Mutating a nanobody against a Vibrio adhesin

A tyrosine on a loop, beside a surface made mostly of strands, was the landmark of this site on a Vibrio adhesin. Let's begin with the two chains.

The target, possibly a single domain of the protein: MLFYREVTMKYALLVTALIGFPALSSTTLTISCAEYGSDRYTYGATVTDTLLTYNENHNGNVTKGTSKVISIEQKPNYLRFITEEKGYNSVSKNVYELKDKVLTMNTVSTQGGEVIFSGGGQMSNACVVF

The starting nanobody, 125 residues long: QVQLQESGGGLVQAGGSLRLSCTTSGFTSDDYTLSWFRQAPGEEREFVGAILVKKGHTDYADSVKGRFTISRDNAKNTFYLQMNSLKTEDTAVYYCAASRRPFADVSDPDRYAYWGQGTQVTVSS

The two are predicted to dock like this:
């Protein structure tokens, strides 16, 4: 299956009308955040309409994970996506927003329907999307 | 920098109790998750339980629910794993770990940036 990258950007809605495909539903975006702050923070991720896969580094301490993507919105110089993660008896929704190289994440966690955590903020100001 | 150190491991008879400690330093706020994992020889690390430090909410693996309890001391630099009704299958190296991420999928060891060295617990029959 060949998607017309340039045509899709210019005529995205017309492409979906011609071939009976759903709207182009799966594009893999790569987020890369260069070293930031005194923690020498780095972040790398791939994001689709269903899956976030990420790795992070704080002064050599690596973490990584995956999360279900439940919504994604992209505009020029703007990306927003929401992930959902389930623990043993908790659920977290994470709102990521990348605007003008600034990546933020804000989280709400619930347990038994009660909010047990709400917080977040800027992860980095050195981020790009490919 | 953040450091974690476990202590309190040892030999205990089945049906007995043991309390592990995890001493923390280098955190500037309570915005983190602290968890206990364990690893038996030849096995992958297994989640035991977690505490969302700021408000004290906990979560436990089904295999330890009702027997193990996580708590924090009043000085706020030590966490405990109280293990009651111990079974031989509880024999493992126990690790404390910490993540700057909010209380979410706590069972994935790859979510934890900071780890202690481990303390051996051996439960004899």

Numbering is sequential along each chain and follows no antibody scheme. All the structures and binding outcomes here were computed, and none was measured.

That tyrosine, target Y88, lay against binder F47, D59 and S107. The binder's CDR2 loop also met target Q111 and I116, while CDR3 stretched across the strands. Each design was built on the best so far, the incumbent, and compared with it. Mutations always refer to the binder.

1. We begin with R111W in CDR3. The arginine formed a salt bridge with target E85 and hydrogen bonds to target Y54 and the T66 backbone. This design scored far below the incumbent. It could not be placed reliably on the target, plausibly because a bulky, neutral ring could not replace arginine's charge and polar contacts.

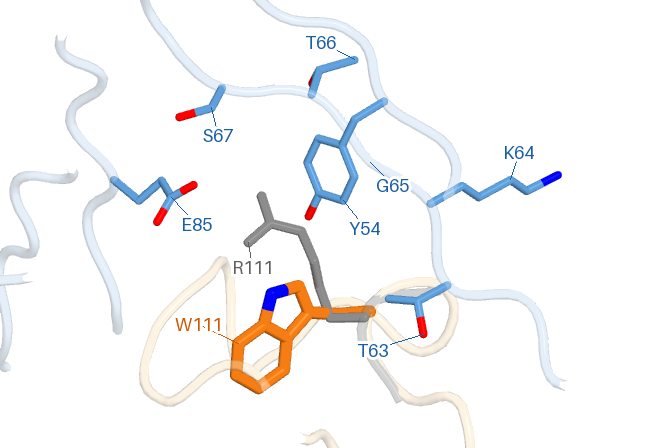
R111W near target Y54, T66 and E85, with the old side chain gray, the new one orange and target residues blue. Throughout, dashed lines are the polar contacts of just the one model drawn; only those that persist from model to model count as bonds in the text.

2. D30S changed a CDR1 aspartate that had no lasting contact with the target. The design scored about level with the incumbent, which stayed. Serine found no steady partner either, suggesting that this position contributed little to the interface.

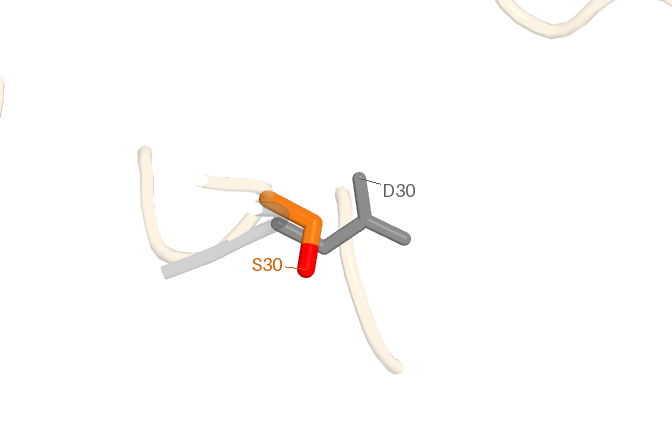
D30S, with no target residue near enough to be drawn.

3. D105W/D110Y/A113Y put aromatic rings into CDR3. Binder D110 lay against target K64, their backbones hydrogen-bonded, while D105 grazed target E85 and K86, and A113 grazed target N61 to T63. The result was expected to be a much weaker binder. No dependable arrangement emerged. The rings may have crowded the interface, but no single mutation could be blamed.

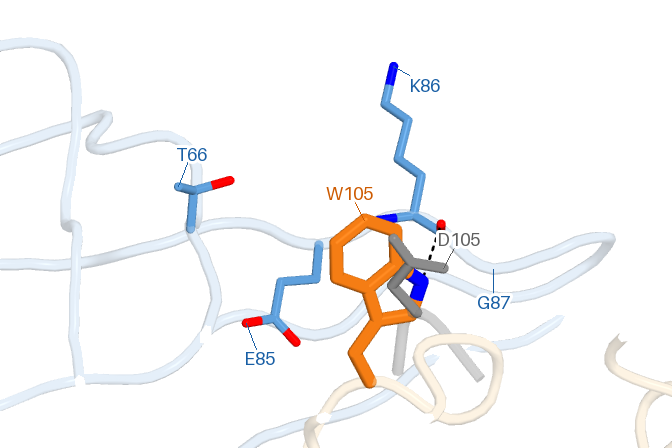
D105W beside target T66, E85, K86 and G87.

4. Y112R replaced a CDR3 tyrosine that only brushed target V62 and T63. It scored below the incumbent, and its placement was uncertain. Such light contacts did not explain the loss; perhaps the ring had helped shape the loop.

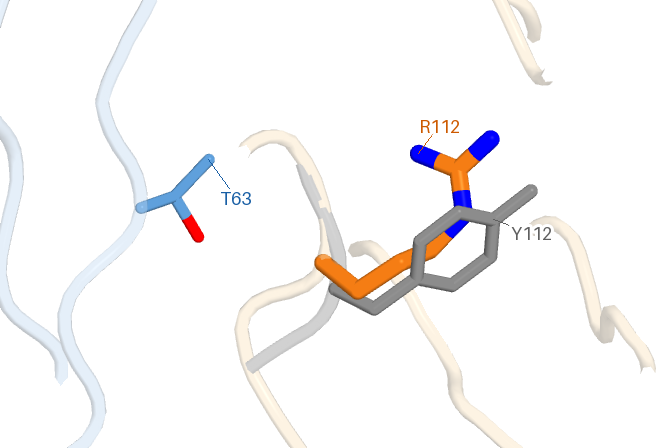
Y112R next to target T63.

5. Now consider R101V. This CDR3 arginine rested against target Y54 and M105, paired with target E56 and hydrogen-bonded to target Y96. With valine, the nanobody was expected to be a far weaker binder. There was no trustworthy complex to inspect, but a short, neutral side chain presumably lacked both the reach and the charge for these partners.

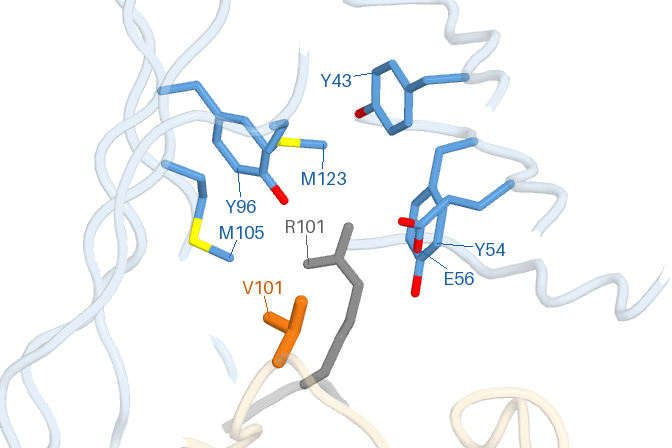
R101V among target Y54, E56, Y96 and M105.

6. R100S/P102I/S107M also lay in CDR3. Binder R100 had a salt bridge to target D39 and leaned on target H58; P102 met target T107 and F117, and S107 met target Y88. The combination scored below the incumbent. Its contacts could not be read with confidence. Losing arginine's charge or proline's stiffness might have mattered, though the effects were inseparable.

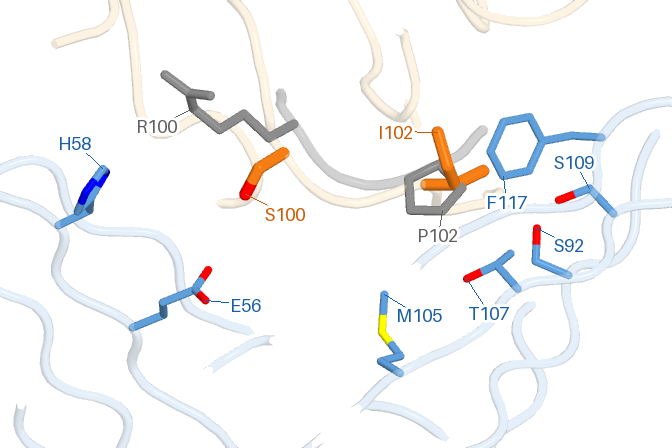
P102I and R100S with target E56, H58, T107 and F117.

7. In CDR2, D59V replaced an aspartate that lay against target Y88 and hydrogen-bonded to the target backbone at Y88 and N89. This design scored above the incumbent and took its place. Valine kept the Y88 contact without those bonds, and binder T58 and F103 lost backbone bonds to target Q111 and S109, respectively. The contacts alone did not explain the gain, though in this setting valine may have avoided the cost of partly burying a charge.

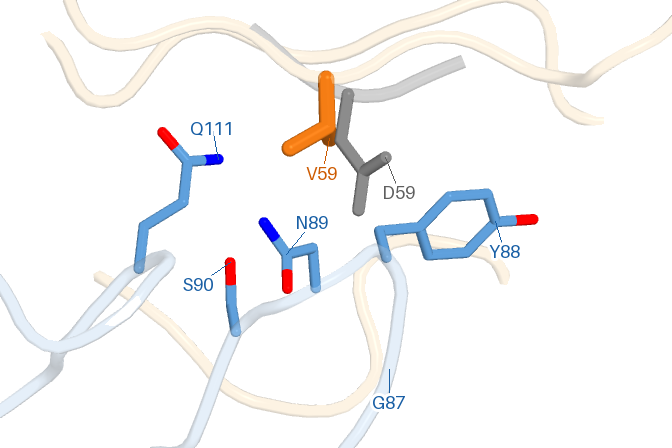
D59V beside target Y88, N89 and Q111.

8. A104K/Y114L altered lightly engaged CDR3 positions: A104 skimmed target E85, and Y114 now only skimmed target D39, H58 and N61. A much weaker binder was expected, and no reliable complex was predicted. Lysine near glutamate sounds attractive, but it may not have had room, or the tyrosine may have supported the loop.

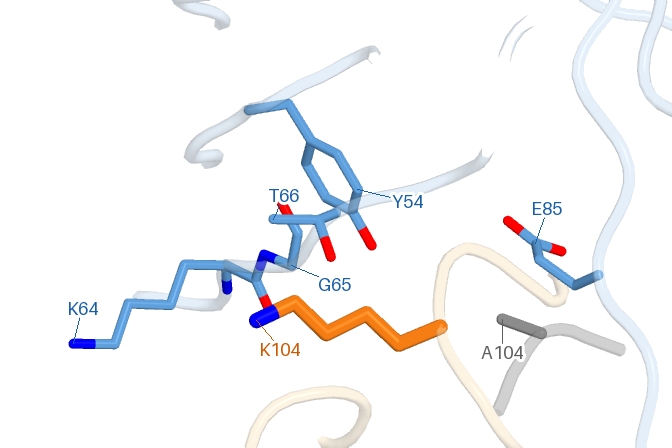
A104K, laid onto the earlier design's pose, near target Y54, T66 and E85.

9. L52F/H57N changed CDR2 around target I116, which binder H57 rested on and L52 scarcely reached. The pair was expected to be a stronger binder and was carried forward. F52 settled against target I116, while N57 touched and hydrogen-bonded to target Q111. Elsewhere, binder R100 gained a hydrogen bond to target H58, and A104 closed on target E85. A larger hydrophobe beside isoleucine and an amide beside glutamine seemed well matched, although neither was tested alone.

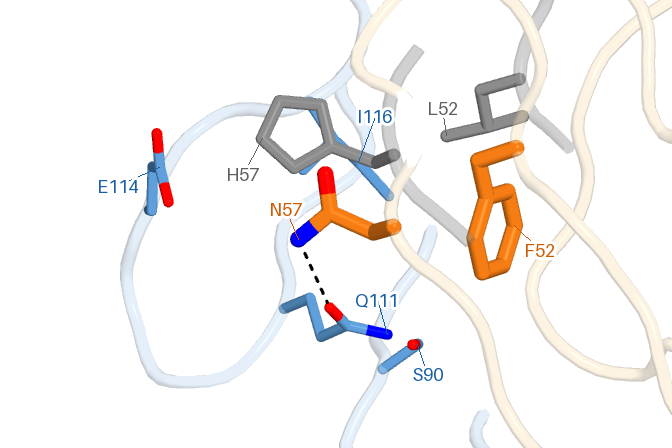
H57N and L52F with target S90, Q111 and I116.

10. D105P replaced a CDR3 aspartate that by now sat against target E85. The design scored far below the incumbent. Proline kept that contact, but the nanobody shifted: binder R100 gained target Y41 and E56, while N57 lost target Q111 and D31 lost target F117. Proline restricts the backbone, and this version of the loop apparently could not accommodate it without moving.

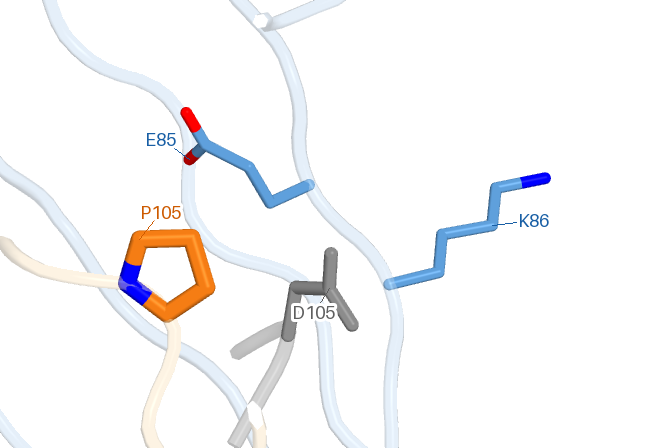
D105P beside target E85 and K86.

11. V59D/V106T/S107Y restored the CDR2 aspartate and changed neighboring CDR3 residues. Both valines had rested on target Y88, which S107 now only grazed. This design scored above the incumbent and succeeded it. Y107 lay across target G87 and Y88 and hydrogen-bonded to the target K86 backbone. D59 touched target Y88 and bonded to target Q111, while T106 had no regular partner. Better coverage of the target loop may have outweighed some apparent costs: binder R111 lost its salt bridge to target E85, and binder D105 sat close to that like charge.

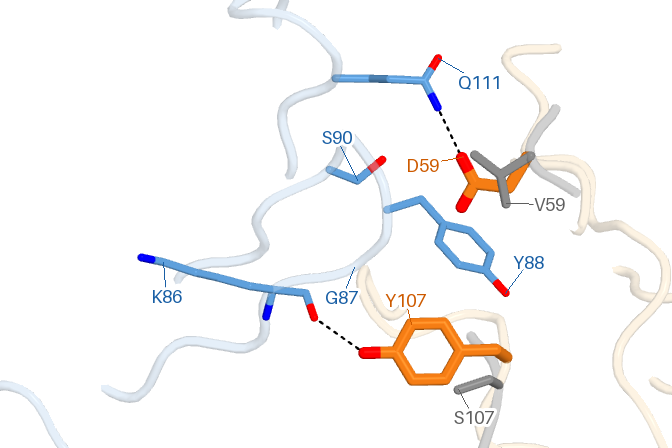
V59D and S107Y around target K86, G87, Y88 and Q111.

12. A113Q lengthened a CDR3 side chain that lightly touched target N61, V62 and T63. The outcome was a design expected to be a far weaker binder. Glutamine touched and hydrogen-bonded to target T63, but binder R100 lost its bonds to that threonine and the target N61 backbone, pairing with target D39 instead. The new bond probably came at the expense of a better arrangement.

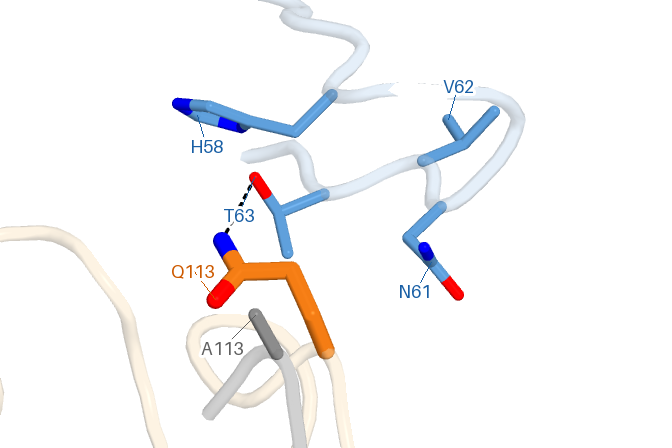
A113Q facing target H58, N61, V62 and T63.

13. Back in CDR2 came K54N/N57G/T58I. Binder K54 brushed target F117, N57 touched target Q111 and I116, and both N57 and the T58 backbone hydrogen-bonded to target Q111. The design scored below the incumbent. N54 reached target F117 and I58 kept the backbone bond, but G57 made only faint contact, and binder Y107 lost its bond to target K86. Removing the amide at 57 was one plausible cause.

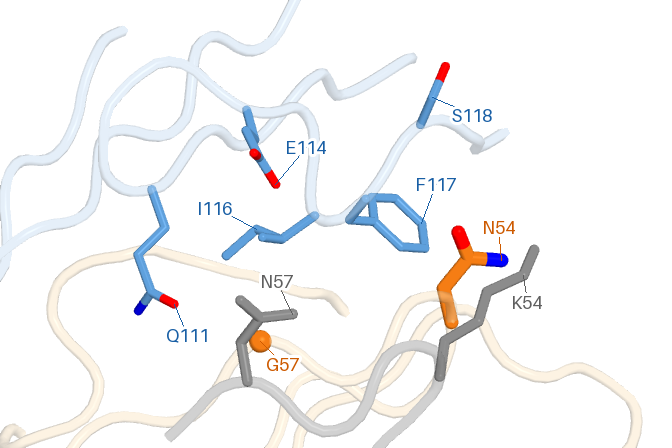
N57G and K54N near target Q111, I116 and F117.

14. D31P/F52Y/K54V spanned CDR1 and CDR2. Binder D31 rested on target F117, F52 rested on target I116, and K54 just reached target F117. Together they scored far below the incumbent. Y52 kept its contact and added a hydrogen bond to target S90, and V54 met target F117, but P31 came away. Binder D59 lost its bond to target Q111, as did R100 to target N61 and T63. Those scattered losses may have outweighed the local gains.

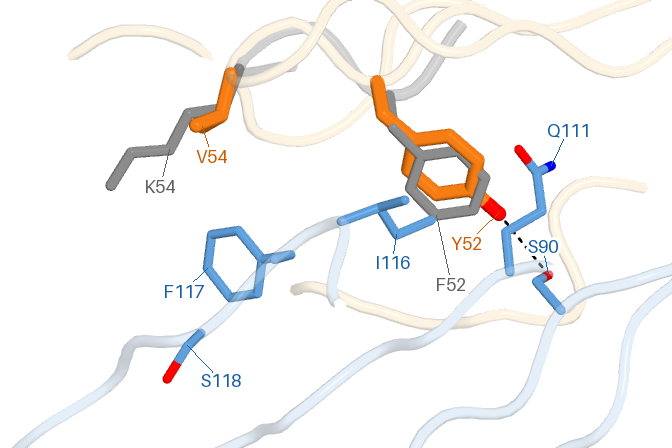
F52Y and K54V with target S90, I116 and F117.

15. D105P was tried again, now with D59, T106 and Y107 in the binder. The aspartate pressed against target E85, negative beside negative. The design was expected to be a stronger binder and became the incumbent. Proline kept the contact, and binder R111 regained its salt bridge to target E85 and touched target G65, though it lost its bond to target Y54. Binder R100 also lost its bond to target N61, and A104 left target S92. Relief of repulsion probably helped, and the changed surroundings may have let the loop accept a proline that had earlier shifted the nanobody.

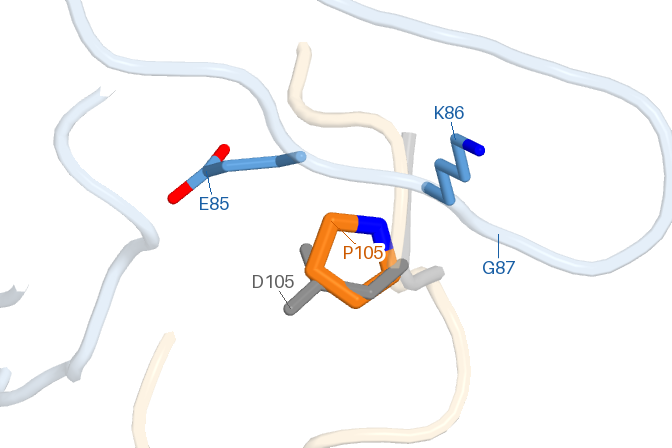
D105P beside target E85, K86 and G87.

That design was the best overall. It carried L52F/H57N/D105P/V106T/S107Y, scored far above the starting nanobody, and had a confidently predicted interface.

Its sequence: QVQLQESGGGLVQAGGSLRLSCTTSGFTSDDYTLSWFRQAPGEEREFVGAIFVKKGNTDYADSVKGRFTISRDNAKNTFYLQMNSLKTEDTAVYYCAASRRPFAPTYDPDRYAYWGQGTQVTVSS

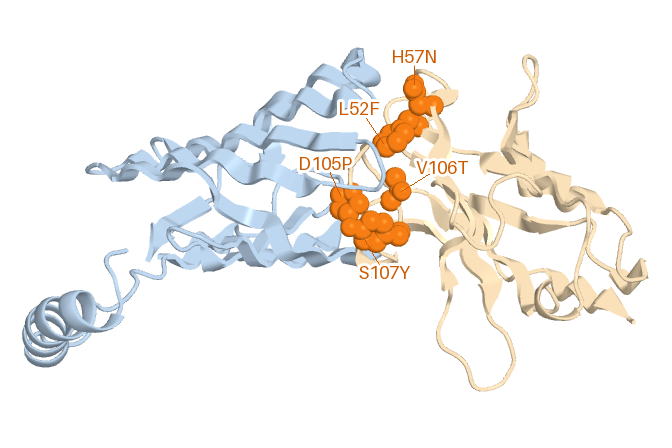
The whole final complex, with the target pale blue, the binder pale orange and side chains that differ from the start as orange spheres.

So what did this target want? The predictions favored arginines at binder 101 and 111, facing target E56 and E85; replacing either alone was very costly. Binder R100 also paired with target E56, and D110 joined target K64 backbone to backbone. Around target Y88, the favored combination was binder F47, Y107 and D59, although valine had served at 59 earlier. Near target I116 and Q111, it was a hydrophobic ring at binder 52 with an amide at 57. Proline at binder 105 suited target E85, but only after the mutations at 59, 106 and 107.

The predictions went against designs that enlarged binder A104 or A113, replaced Y112 with arginine, or gained a local hydrogen bond while losing established ones elsewhere.